Interviewer: The target is an RNA polymerase sigma factor of the sigma-70 family.

Target sequence: MSSSTDSQTSPTLMERLRRQPKDARAWDRFVLRYQPKIYGWCRERGLQEADAEDVAQDVIAILTQKMASFRYDPSRRFRAWLKKITSHALSDLIARRCRAVGDRPTPLLESLEDRVDLEKRIDELFDRELLELAMASVRKRVATATWEAFRLTTFEGHSGAEASQRLGIPVASVFVSKHRVQKLLREVIARLEGAAEG

Starting minibinder: SAIEEWRKELNDELDKLMANKYLTLEEKLDTLVYIFVRALYQLLRMDLDEDEKIIGEEVMDSVMSRINGIKAEIEREKNQ

Predicted structure:
Amino acid sequence: MSSSTDSQTSPTLMERLRRQPKDARAWDRFVLRYQPKIYGWCRERGLQEADAEDVAQDVIAILTQKMASFRYDPSRRFRAWLKKITSHALSDLIARRCRAVGDRPTPLLESLEDRVDLEKRIDELFDRELLELAMASVRKRVATATWEAFRLTTFEGHSGAEASQRLGIPVASVFVSKHRVQKLLREVIARLEGAAEG
Amino acid sequence: SAIEEWRKELNDELDKLMANKYLTLEEKLDTLVYIFVRALYQLLRMDLDEDEKIIGEEVMDSVMSRINGIKAEIEREKNQ
Repeated sequence: MSSSTDSQTSPTLMERLRRQPKDARAWDRFVLRYQPKIYGWCRERGLQEADAEDVAQDVIAILTQKMASFRYDPSRRFRAWLKKITSHALSDLIARRCRAVGDRPTPLLESLEDRVDLEKRIDELFDRELLELAMASVRKRVATATWEAFRLTTFEGHSGAEASQRLGIPVASVFVSKHRVQKLLREVIARLEGAAEG
Repeated sequence: SAIEEWRKELNDELDKLMANKYLTLEEKLDTLVYIFVRALYQLLRMDLDEDEKIIGEEVMDSVMSRINGIKAEIEREKNQ
């Protein structure tokens, strides 16, 4: 499909790292983007700040290690490949932590439940990256006022009337613009998730 | 239905977050923003009829209202 060229959609950070595992700048951005969310997961589980930092560092380190060394399988969709890497990395981390019993004041990632829950959290971080990529693509394809109608009503919590007042367009146009952006987002997300494979 | 299960699971998650006693207000805000973006992504992937789209929009507005409420609370603490 000629309308869906690679030039319209930048690869996700993790897809870039899969292709170019020696790209130091991409690894720096990966750490900056993902480590705080893993830290947040630890905090939600009740770990104190120092322990949450330690676990988040362990998780990001094992993910980085496995992504750099794992054999890329081009027959899989990117997301399936990434879920496989995450599962293997966390399994290895849990095994290492079980052998180190007594070194940590508050153990986390010692059970299958912890692993499954963290795997889900990491998988959902990829959802966020896909949405951000889709938003960047759609923003380039619509007028500024159309994008702003969506942004104000979705991310700023403005009513249609408030967005209408800010943008100087009719309320009906705000509604039409919002739904147009949502439709385009659905199309881009479907493409990114490999709907073309089915 | 998928939209009703999504709404229920999301509301349960939001209730647990707001009751969480380990997180600072700023950490709750960061987590709320995370939940909002994930929920929007999930909603955009669903094949919804017109009534279901209304439900989805109402839920997303509710999450945004919680985000704005926490932002206001953070600002009040800074101004004390």

Designer: All structures and effects on binding discussed here are computed, not measured.

Interviewer: What does R to K at binder position 38 do?

Designer: R38, on helix 2, forms a salt bridge with the target's E124. The substitution is predicted to stabilize the complex, so this mutant becomes the template, the running best on which substitutions are made. Lysine keeps the bridge, and the binder's L44 gains a backbone hydrogen bond to the target's R186, though neither clearly explains the gain.

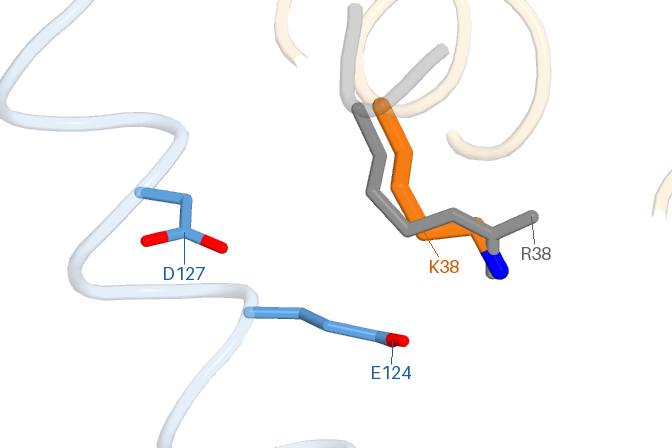
R to K at position 38 beside target E124 and D127, with the old side chain gray, the new one orange and target residues blue. Throughout, dashed lines are the polar contacts of just the one model drawn; the text counts only contacts that most of the models share.

Interviewer: And E to Y at position 27?

Designer: E27, on helix 2, pairs with the target's R43, although it also lies near the like-charged E49. The predicted loss is large. Tyrosine rests against the target's G40, the salt bridge disappears, and the binder's L23 leaves target R43 and E44. The charge pair probably anchors this region.

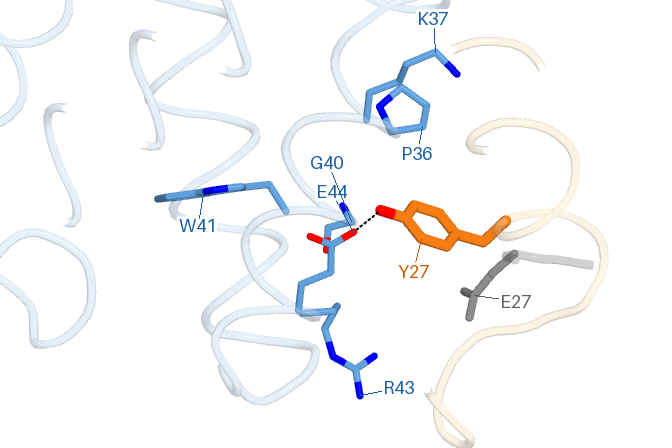
E to Y at position 27, with target G40, R43 and E44.

Interviewer: What about R to Y at position 45?

Designer: R45, further along helix 2, makes a salt bridge with the target's E193. By the model, this mutant is far less likely to bind. It has no reliable placement on the target, so the missing positive charge is only a plausible cause.

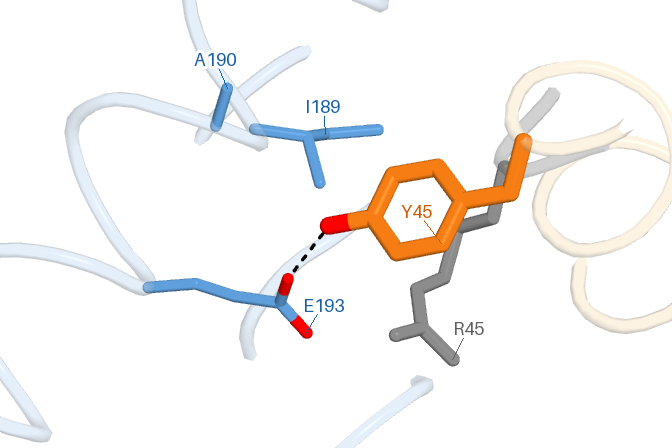
R to Y at position 45, with target I189, A190 and E193.

Interviewer: Suppose Y to W at position 41 comes with M to S at position 64?

Designer: Y41, on helix 2, hydrogen-bonds to target D127 and E193 and lies against L130, L131 and I189. M64, on helix 3, touches target F155 and G157. Together the substitutions are predicted to diminish binding. Tryptophan keeps the packing without the hydrogen bonds, while serine trades its packing for a hydrogen bond to the backbone of target T154. Either could be responsible.

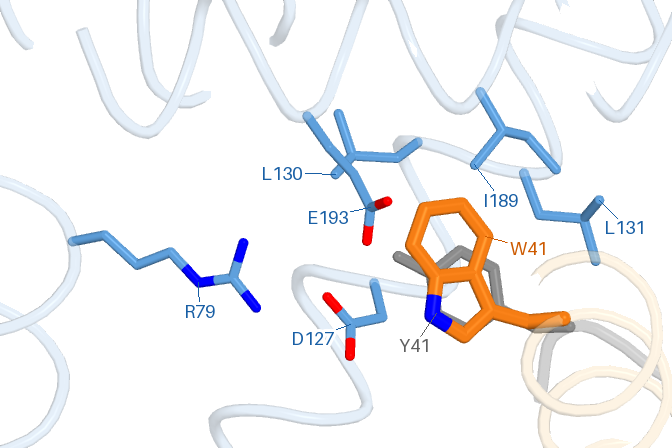
Y to W at position 41, with target D127, L130, L131, I189 and E193.

Interviewer: And Y to R at position 41, alone?

Designer: This replaces the same tyrosine, with its mix of polar and nonpolar partners. It is predicted to destabilize the complex severely, and no dependable binding arrangement emerges. Taken with tryptophan, this suggests the site suits a ring tipped with a hydroxyl.

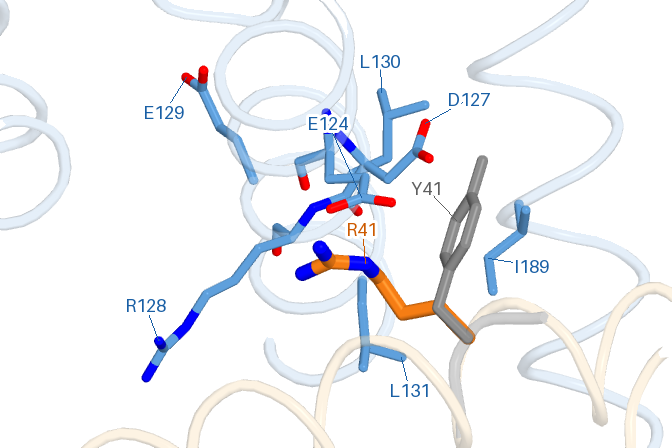
Y to R at position 41, overlaid on the template's pose, with target D127, L130, L131 and I189.

Interviewer: How does T to K at position 31 fare?

Designer: T31, on helix 2, only grazes the target's E44. The mutant shows a large predicted loss. Lysine finds no lasting partner, and the binder's N20, Y22 and L23 all lose contacts. A long, charged side chain may unsettle that neighboring loop.

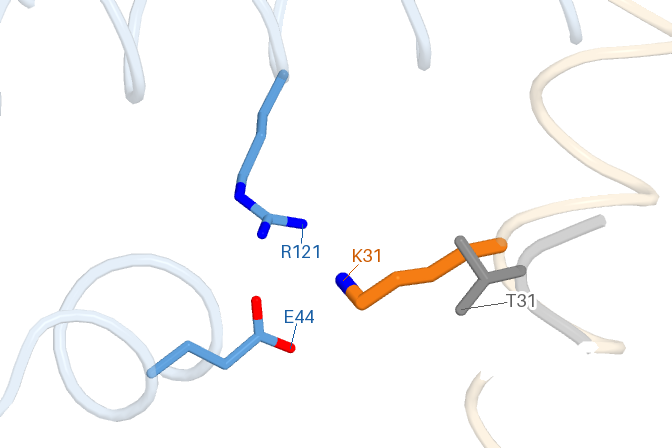
T to K at position 31, with target E44 and R121.

Interviewer: What happens with E to K at position 27?

Designer: The template's glutamate bridges to the target's R43. Reversing its charge is predicted to diminish binding sharply, leaving the binder's position uncertain. Lysine may repel R43, and since neutral tyrosine also fares badly, the acid itself seems to matter.

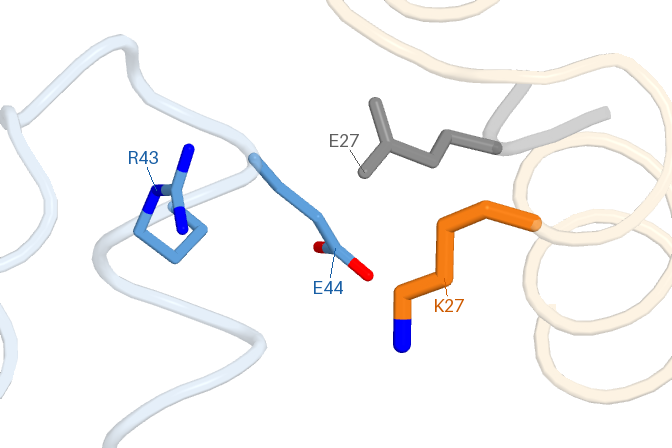
E to K at position 27, with target R43 and E44.

Interviewer: And L to E at position 23?

Designer: L23, in the loop before helix 2, leans on the target's R43 and E44. The model makes this mutant much less likely to bind and offers no trustworthy contacts. Leucine probably covers the hydrocarbon stems of those charged residues, a job that suits glutamate poorly.

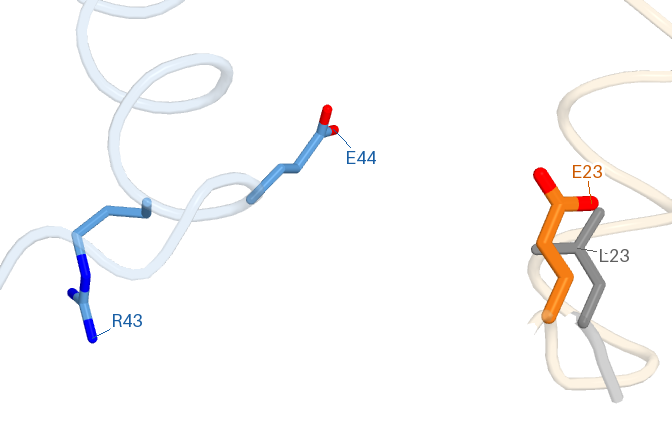
L to E at position 23, with target R43 and E44.

Interviewer: What of R to N at position 45?

Designer: Here again arginine pairs with the target's E193. The result is a large predicted loss. Asparagine merely brushes the target's I189. Like tyrosine, it lacks the positive charge that this position appears to need.

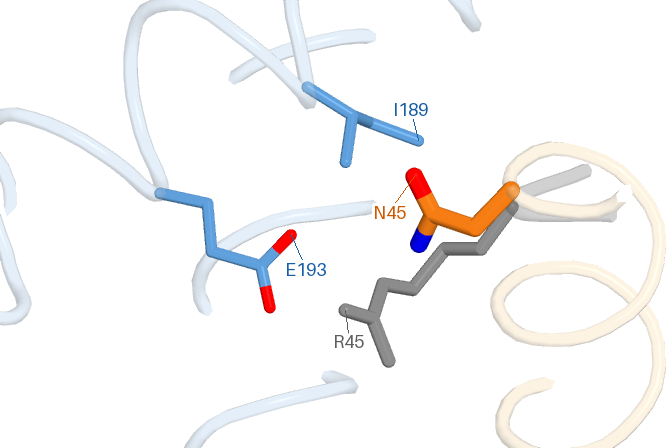
R to N at position 45, with target I189 and E193.

Interviewer: How about V to Y at position 37?

Designer: V37, midway along helix 2, sits against the target's R128. Tyrosine is predicted to boost binding and joins K38 in the template. It retains R128 and reaches the target's F155, so the larger ring probably fills unused space. Elsewhere, the binder's T31 gains a hydrogen bond to target E44, while K38 loses its salt bridge.

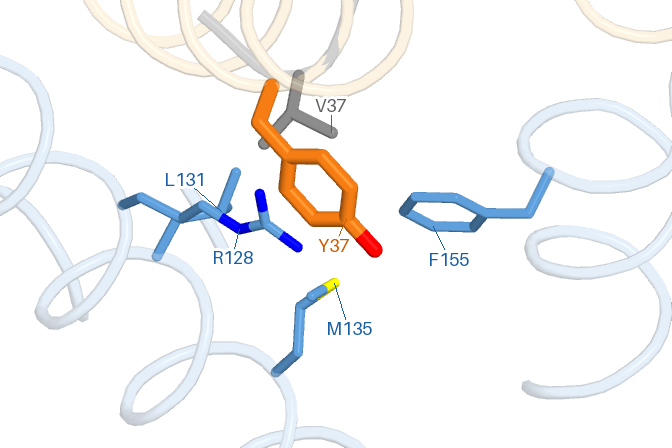
V to Y at position 37, with target R128, L131, M135 and F155.

Interviewer: And T to I at position 31?

Designer: T31 now both touches and hydrogen-bonds to the target's E44. Isoleucine is predicted to destabilize the complex. It makes no persistent contact, and the binder's Y22, L23 and E27 lose interactions nearby. Together with lysine, it suggests that a small, polar side chain fits best.

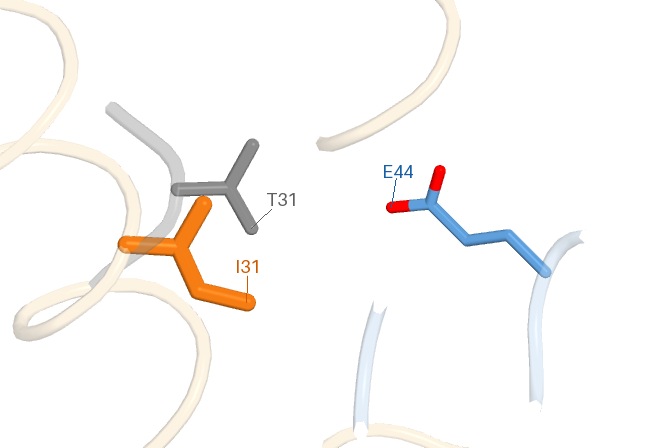
T to I at position 31, with target E44.

Interviewer: What comes of L to A at position 17 plus F to L at position 36?

Designer: L17, on helix 1, has no stable target contact, while F36, on helix 2, lies against target T154 and F155. The pair brings a predicted gain, and both enter the template. A17 also stays off the interface, and L36 keeps only F155. The binder's K38 regains its salt bridge, and M64 adds packing against target E156 and G157. A smaller residue at 36 may let the helices settle better, but neither substitution can be credited alone.

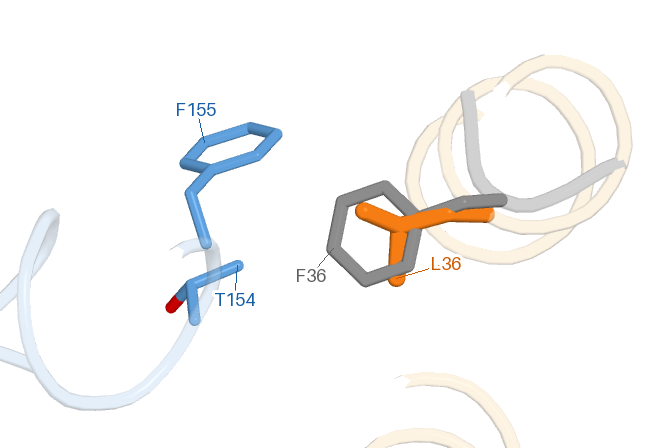
F to L at position 36, with target T154 and F155.

Interviewer: And L to K at position 36 with L to F at position 40?

Designer: Both helix 2 leucines touch the target's F155, and L40 also meets its L131. This mutant is less likely to bind, by the model. Yet K36 adds a hydrogen bond to the F155 backbone, and F40 extends to target F150, T154, Q182 and L185. The binder's E57 loses its hydrogen bond to Q182. Crowding, or a charge in a nonpolar patch, may outweigh the added contacts.

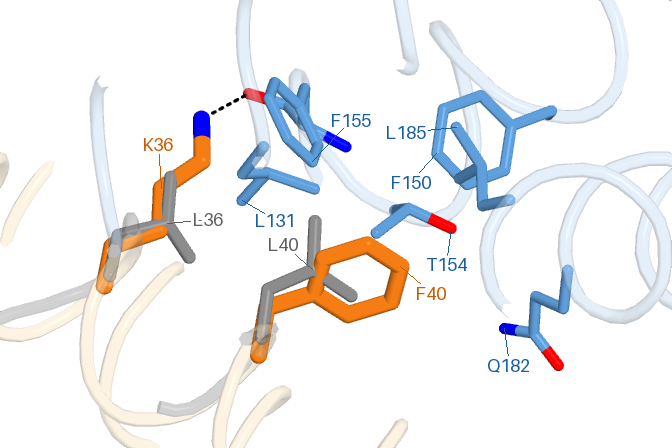
L to K at position 36 and L to F at position 40, with target L131, F150, F155 and Q182.

Interviewer: What does L to M at position 44 do?

Designer: L44, on helix 2, nestles against target Q182, L185 and R186. Predicted binding is about the same, so the template keeps leucine. Methionine holds those partners and adds I189, but lacks the backbone hydrogen bond to R186. Either nonpolar chain seems adequate.

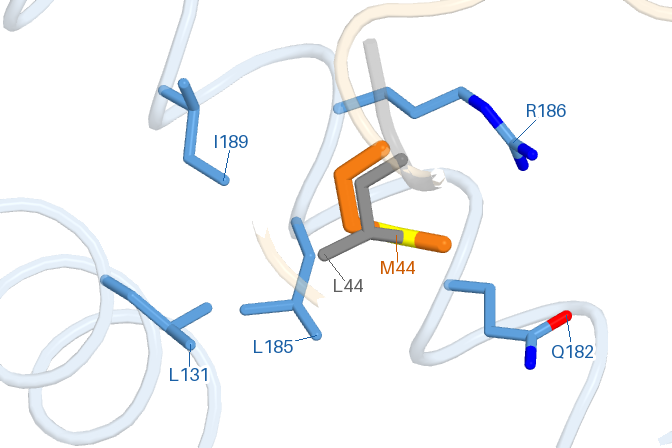
L to M at position 44, with target Q182, L185, R186 and I189.

Interviewer: And Y to N at position 22?

Designer: Y22, in the loop, touches the target's G46 and hydrogen-bonds through its own backbone to R43. The prediction is essentially unchanged, and tyrosine stays. Asparagine preserves both interactions and adds hydrogen bonds to the backbone of target R43 and L47. The loop's backbone may matter more than the ring.

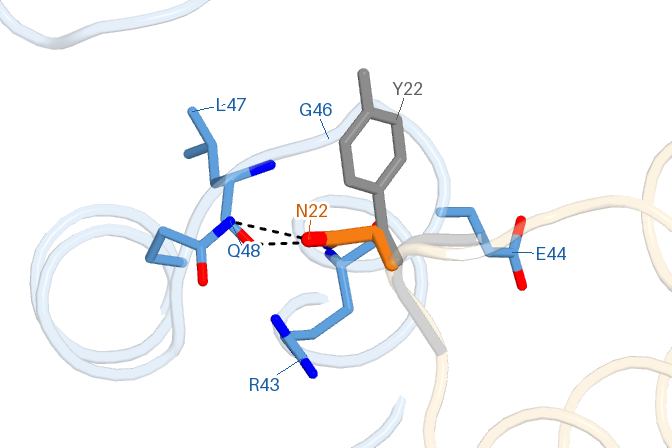
Y to N at position 22, with target R43, G46 and L47.

Interviewer: How about N to R at position 68?

Designer: N68, on helix 3, hydrogen-bonds to the backbone of the target's E156. There is no clear predicted gain or loss, so asparagine remains. Arginine instead touches target G157 and bonds to its backbone, apparently an even exchange.

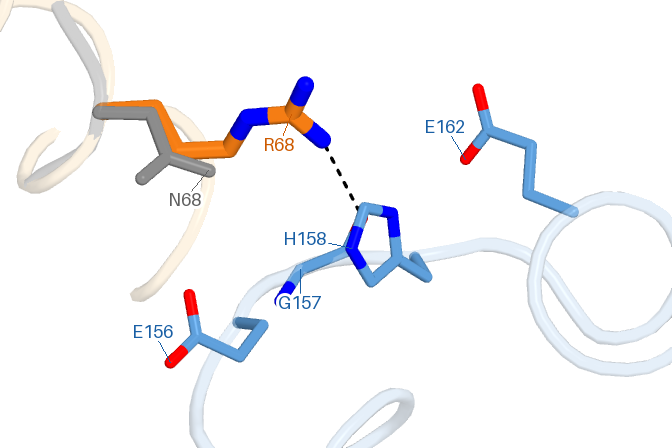
N to R at position 68, with target E156 and G157.

Interviewer: And D to S at position 61?

Designer: D61, on helix 3, makes only glancing contact with the target's T153. The substitution is predicted to be neutral and is not kept. Serine has no consistent partner, suggesting that this position contributes little.

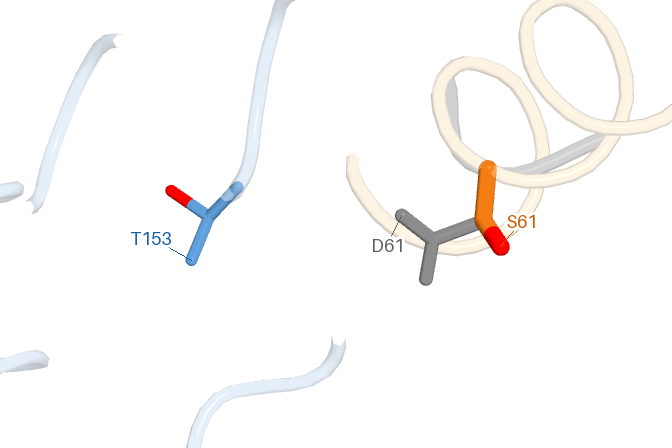
D to S at position 61, with target T153.

Interviewer: Which design comes out best overall?

Designer: The one with L to A at position 17, F to L at position 36, V to Y at position 37 and R to K at position 38. By the model, it is far more likely to bind than the start, and its interface is predicted with confidence.

Its sequence: SAIEEWRKELNDELDKAMANKYLTLEEKLDTLVYILYKALYQLLRMDLDEDEKIIGEEVMDSVMSRINGIKAEIEREKNQ

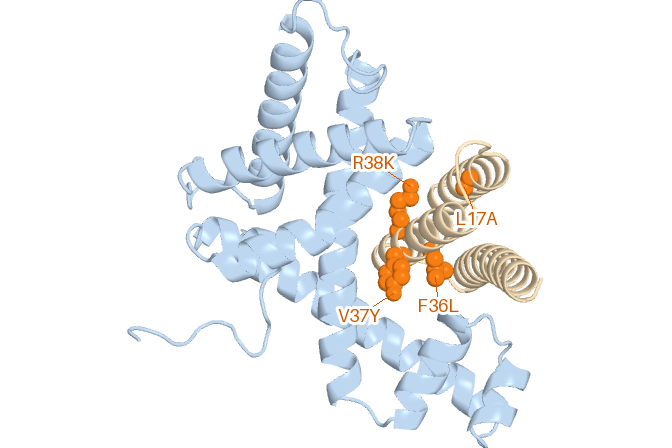
The whole final complex, with the target pale blue, the binder pale orange and side chains that differ from the start as orange spheres.

Interviewer: So what does this target want from a binder?

Designer: The predictions favor an interface carried by helix 2, with nonpolar side chains at 36, 40 and 44 against the target's L131, F155 and L185, supported by M64 on helix 3. They favor tyrosine at 37, spanning target R128, M135 and F155, and tyrosine at 41, combining packing with hydrogen bonds, to target R79 and E193 in the best design.

Around that core, they favor complementary charges: an acid at 27 for the target's R43, lysine at 38 for its E124, and arginine at 45 for its E193. Leucine at 23 and threonine at 31 suit the patch around target R43 and E44. Positions 22, 61 and 68 tolerate the alternatives tried, as does 44.

They disfavor removing the charges at 27 or 45, introducing charge at 23, 31 or 41, making 31 nonpolar, and combining lysine at 36 with phenylalanine at 40, even though that pair touches more of the target.